The target is an ASCH domain-containing protein from Pontibacter.

Target sequence: MTKAETEIIDHLHFHEKYLELVQQRRKTSTVRLGYVLPNAIQLPLVFGDMPLPEKAQIEKLDFTKSFSDLTEADALTDGFESLETLRADLKVFYPDITAEDRCTIIYFKLLPA

Starting antibody Fv, numbered sequentially along each chain: VH: QVQLVQSGAEVKKPGSSVKVSCKASGGSFKDDIISWVRQAPGQGLEWMGWIFPVTGHANYAQKFQGRVIITADESSNTAYMELNSLKSEDTAVYYCAKGDLDLNGEKPPPPLFIAKIWGQGTMVTVSS VL: DIVLTQTPLSLPVSLGDQASISCRSSQSSDDELSEDFLHWYLQKPGQSPKLLIYKASNRASGVPDRFSGSGSGTDFTLKISRVEAEDLGVYFCSQPQRIPITTFGAGTKLELK

All structures and binding outcomes here are computational estimates, and none has been measured.

## Variant 1: CDR-H2

Mutating heavy-chain F to V at position 52 and T to S at position 55 gives a variant predicted to bind worse than the starting design, which remains the baseline. F52 lies against target Y35, L37 and F63, while T55 touches A4, T6 and Y35 and hydrogen-bonds to T6. Both replacements are smaller and may leave gaps, but the variant cannot be placed reliably on the target.

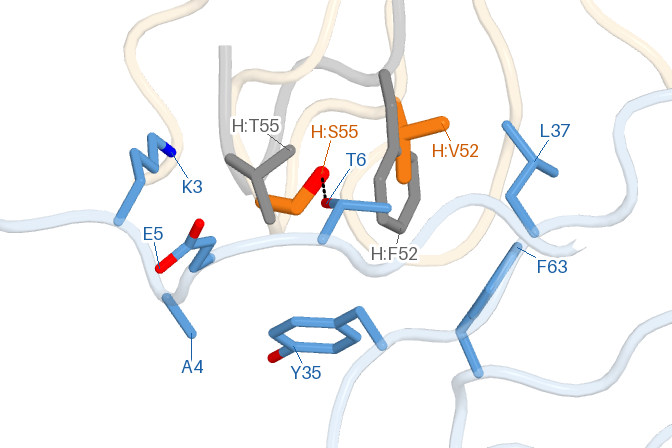
Heavy-chain F52V and T55S near target T6, Y35, L37 and F63, with old side chains gray, new ones orange and the target blue. Throughout, dashed lines are the polar contacts of just the one model drawn; the discussion ignores those that don't recur across predictions.

## Variant 2: CDR-L1

Light-chain F to K at position 37 underperforms in silico and is dropped. The baseline ring rests on target I41 and Q57. The new binding geometry is uncertain, but a flexible, charged lysine is probably a poor partner for the hydrophobic I41.

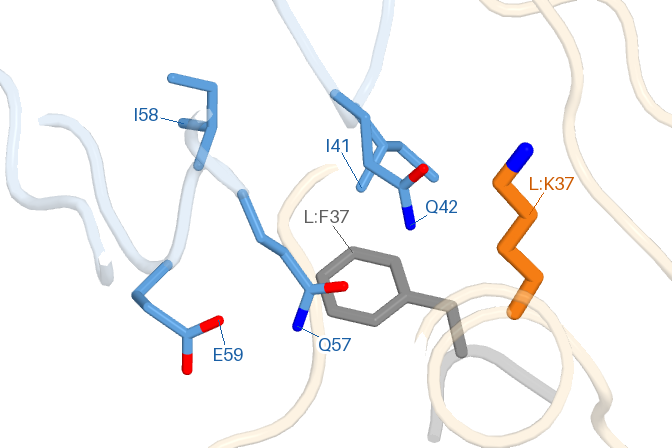
Light-chain F37K near target I41 and Q57.

## Variant 3: CDR-H3

Heavy-chain L to I at position 101 leaves the prediction essentially unchanged, so the baseline stays. Leucine only grazes target K60, L61 and F63, and isoleucine makes no consistent contact. Such a marginal position plausibly tolerates a swap between isomers.

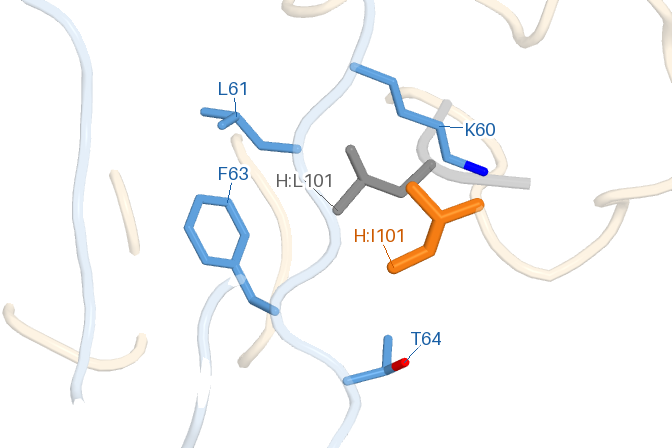
Heavy-chain L101I near target K60, L61 and F63.

## Variant 4: CDR-H2 and CDR-H3

With heavy-chain H to N at position 57 and P to N at position 108, the design comes out behind in the prediction and is not kept. H57 sits against target T6 and I8, whereas P108 just brushes E59. No dependable pose emerges. Losing the histidine's flat surface or the proline's rigidity could each be responsible.

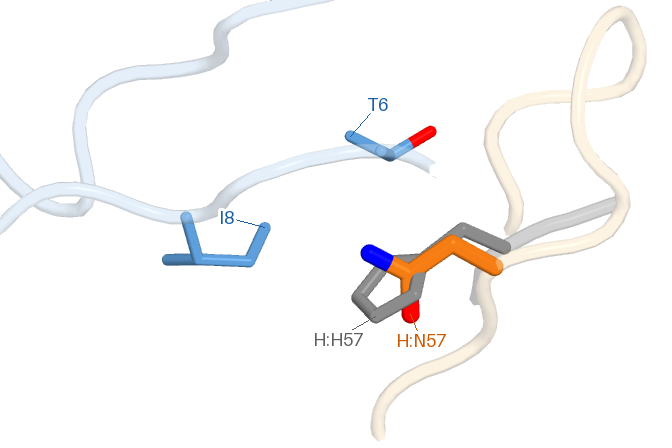
Heavy-chain H57N near target T6 and I8.

## Variant 5: CDR-L1

Light-chain F to Y at position 37 is favored by the calculation and becomes the baseline. Tyrosine keeps the packing on target I41, though the Q57 contact drops away. Taken with the lysine result, this suggests that an aromatic ring suits the site. The residue's contacts do not explain why the added hydroxyl helps.

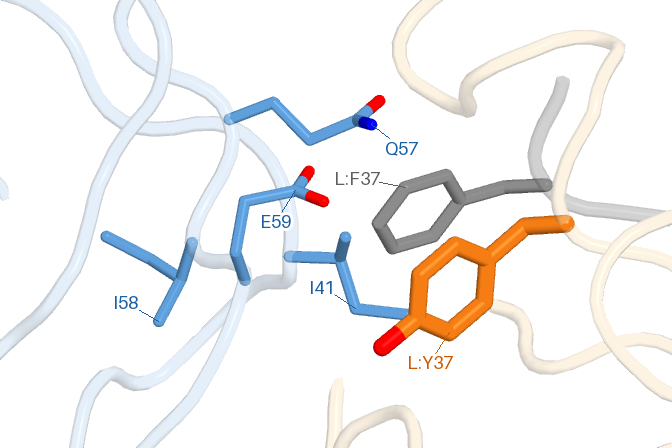
Light-chain F37Y near target I41 and Q57.

## Variant 6: CDR-H2

Heavy-chain T to I at position 55, paired with H to W at position 57, is predicted to bind far worse and is discarded. Isoleucine keeps threonine's branching but lacks a hydroxyl to bond with target T6. Tryptophan may also be too large beside T6 and I8. With the pose unresolved, both explanations are tentative.

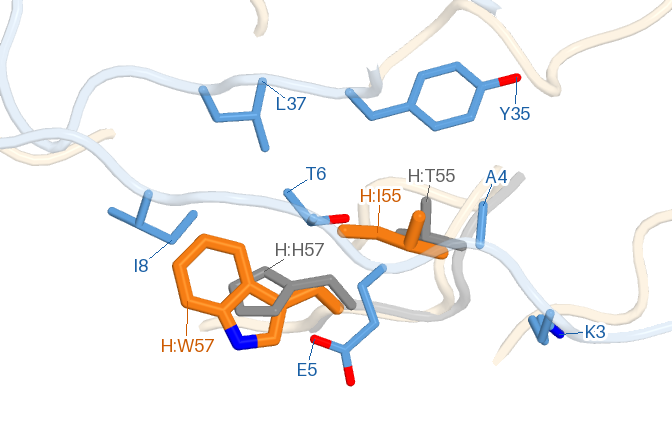
Heavy-chain T55I and H57W, laid onto the earlier design's pose, near target T6, I8 and Y35.

## Variant 7: CDR-H2 and CDR-L1

The calculation strongly disfavors heavy-chain T to M at position 55 combined with light-chain S to L at position 34, and the baseline holds. There, T55 hydrogen-bonds to target T6 and S34 to Q57. Each mutation trades a small hydroxyl residue for a larger hydrophobic one, which may cost those bonds, although the variant yields no trustworthy pose.

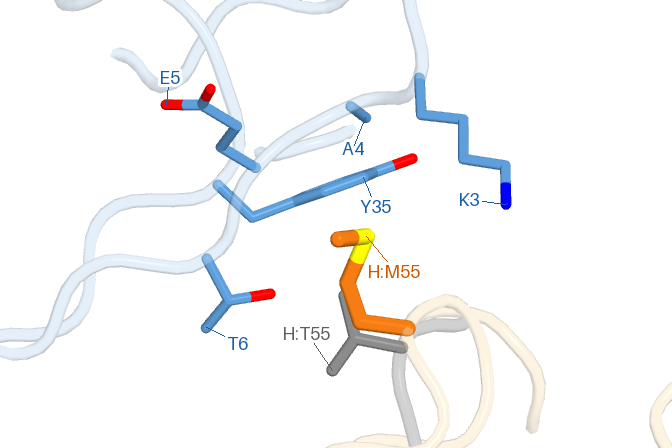
Heavy-chain T55M near target A4, T6 and Y35.

## Variant 8: CDR-H1 and CDR-H2

Heavy-chain D to L at position 31 and T to L at position 55 together fall far behind in the prediction, and neither is kept. D31 touches target F63 and T64, where leucine might seem reasonable. Leucine at 55, however, has no polar side-chain group to offer T6. The placement is too uncertain to separate these effects.

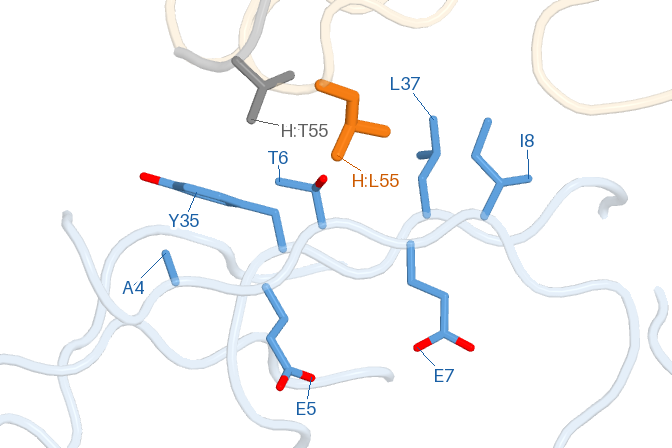
Heavy-chain T55L near target A4, T6 and Y35.

## Variant 9: CDR-H2 and CDR-H3

Heavy-chain T to H at position 55 with P to L at position 109 underperforms by a wide margin in silico, leaving the baseline in place. Histidine can hydrogen-bond, but its ring may not fit between target A4, T6 and Y35. P109 only skims K60, yet could help shape its own loop. No convincing pose is available to test either idea.

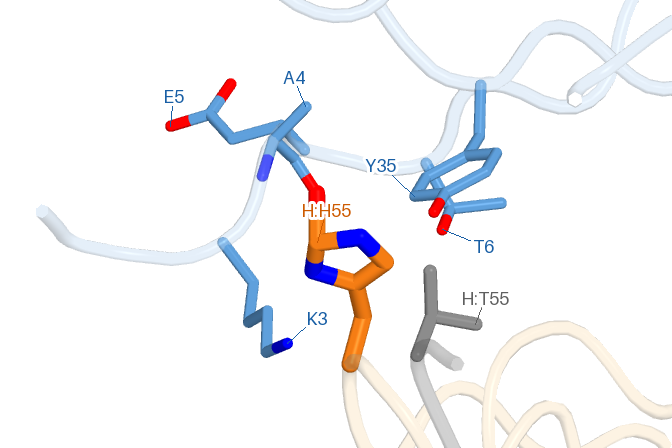
Heavy-chain T55H near target A4, T6 and Y35.

## Variant 10: CDR-L3

Light-chain R to N at position 98 is predicted to bind worse and is set aside. Arginine lightly touches target N39 and A40, and asparagine reaches only A40. Light-chain Y37 gains a hydrogen bond to the target I58 backbone, but packing is lost between light-chain I99 and target N39 and between heavy-chain H57 and target T6. R98 may therefore matter indirectly, by positioning other residues.

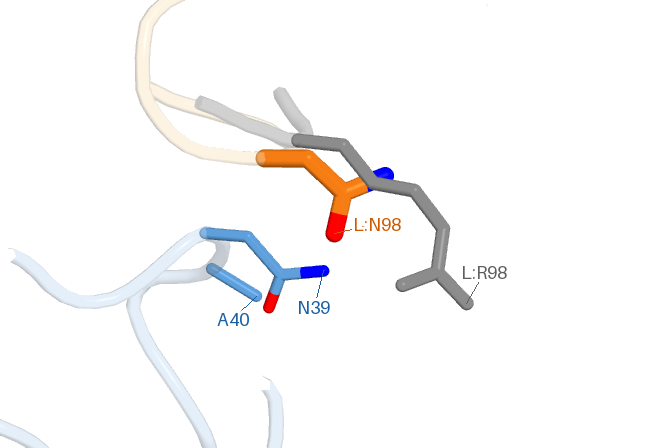
Light-chain R98N near target N39 and A40.

## Variant 11: CDR-H2

Changing heavy-chain V to F at position 54 and T to D at position 55 is heavily disfavored by the calculation, so the baseline is unchanged. V54 and T55 both lean on target Y35. Phenylalanine could crowd that ring, and aspartate could be costly to bury near acidic target E5, though the variant's pose is unclear.

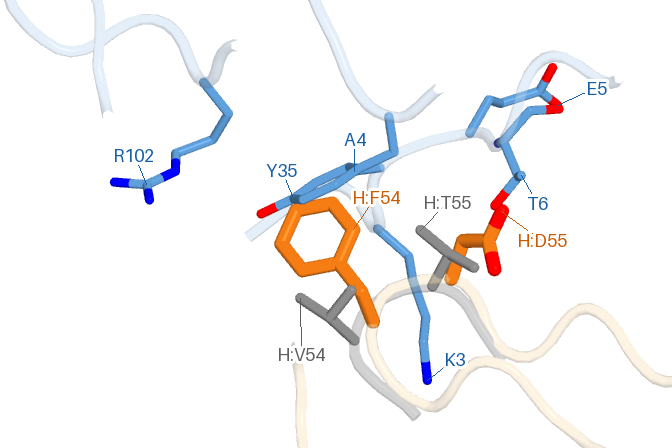
Heavy-chain V54F and T55D, laid onto the earlier design's pose, near target E5, T6 and Y35.

## Variant 12: CDR-H1 and CDR-L3

Heavy-chain D to Y at position 31 plus light-chain Q to L at position 97 comes out far ahead in the prediction, and both enter the baseline. Y31 keeps target F63 and T64 and also reaches Y35, extending an aromatic cluster. Q97 had no stable contact, whereas L97 forms a backbone-to-backbone hydrogen bond with target I41, so leucine may act by settling the loop.

Heavy-chain L112 also gains packing on target I41 and I58, and heavy-chain F113 on I41, while light-chain I99 loses its I41 contact. Neither mutation can be credited alone.

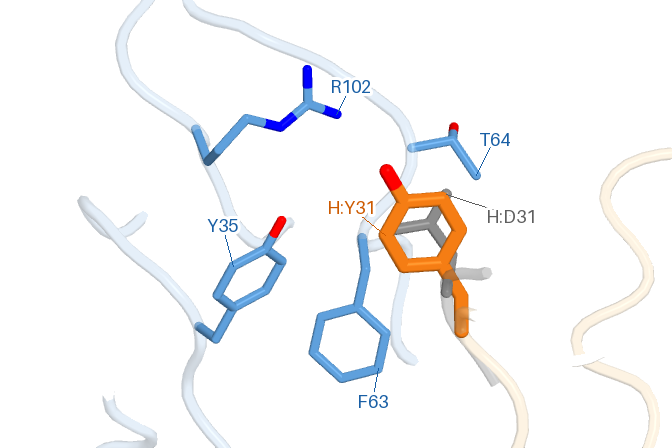
Heavy-chain D31Y near target Y35, F63, T64 and R102.

## Variant 13: CDR-L1

Light-chain S to T at position 34 outperforms the baseline in silico and replaces it. By now S34 has no persistent target contact, and T34 makes none either. Heavy-chain L112 loses its packing on target I41, so the contacts do not account for the gain.

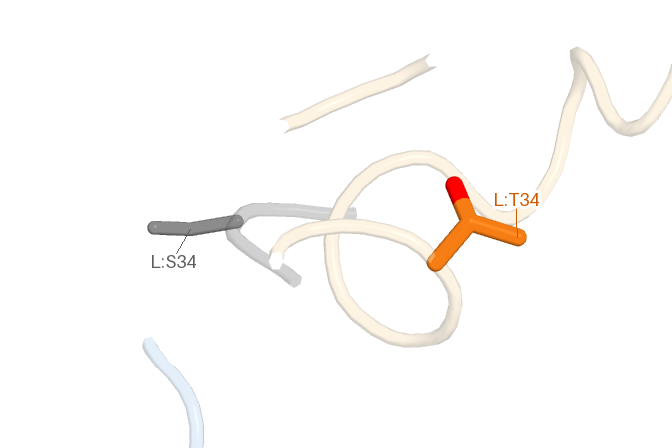
Light-chain S34T, with the old binder laid onto the new pose and no target residue close enough to draw.

## Variant 14: CDR-H1 and CDR-H2

Heavy-chain Y to E at position 31 with F to L at position 52 is predicted to bind much worse and is not adopted. E31 keeps target F63 and T64 and turns Y31's hydrogen bond with R102 into a salt bridge, but loses Y35. L52 keeps F63 while losing Y35 and L37. Other contacts shift too, including a new salt bridge from heavy-chain E74 to target K3. The added charge pairs apparently cannot make up for the lost aromatic packing.

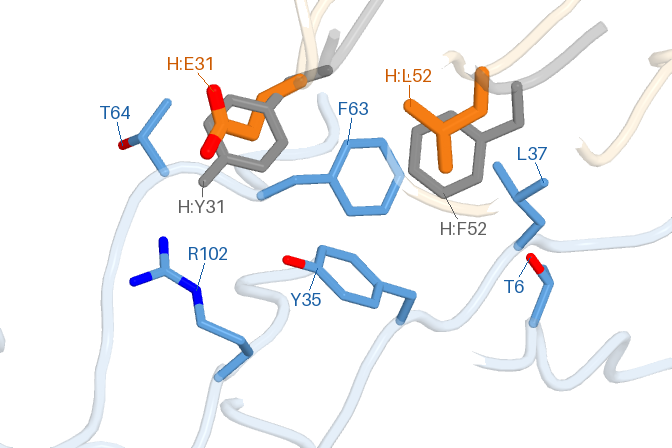
Heavy-chain Y31E and F52L near target Y35, L37, F63 and R102.

## What the predictions favor

The best design is variant 13, which carries heavy-chain D31Y and light-chain S34T, F37Y and Q97L. It has a confidently modelled interface and is predicted to bind far better than the start.

Final sequence: VH: QVQLVQSGAEVKKPGSSVKVSCKASGGSFKYDIISWVRQAPGQGLEWMGWIFPVTGHANYAQKFQGRVIITADESSNTAYMELNSLKSEDTAVYYCAKGDLDLNGEKPPPPLFIAKIWGQGTMVTVSS VL: DIVLTQTPLSLPVSLGDQASISCRSSQSSDDELTEDYLHWYLQKPGQSPKLLIYKASNRASGVPDRFSGSGSGTDFTLKISRVEAEDLGVYFCSQPLRIPITTFGAGTKLELK

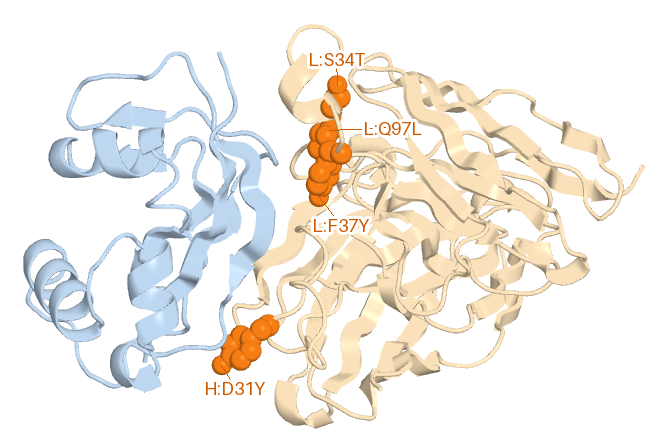
The final complex, with the target pale blue, the binder pale orange and side chains that differ from the start as orange spheres.

The predictions favor covering target Y35, L37 and F63 with aromatic and hydrophobic side chains. Heavy-chain Y31 and F52 supply rings, supported by I33, W50 and V54. Near target T6, they favor keeping the compact, hydrogen-bonding heavy-chain T55 and nearby H57. Every variant replacing T55 falls behind, though each also carries a second mutation.

Around target N39 and I41, the favored arrangement is tyrosine at light-chain 37, backbone hydrogen bonds from light-chain L97 and I99, and arginine retained between them. Heavy-chain L112 covers target P38 and L61, and light-chain K55 pairs with target E59, although neither is tested by mutation.

The calculations argue against lysine beside target I41, against bulk or charge in place of heavy-chain T55, and against giving up the rings on target Y35, even in exchange for salt bridges.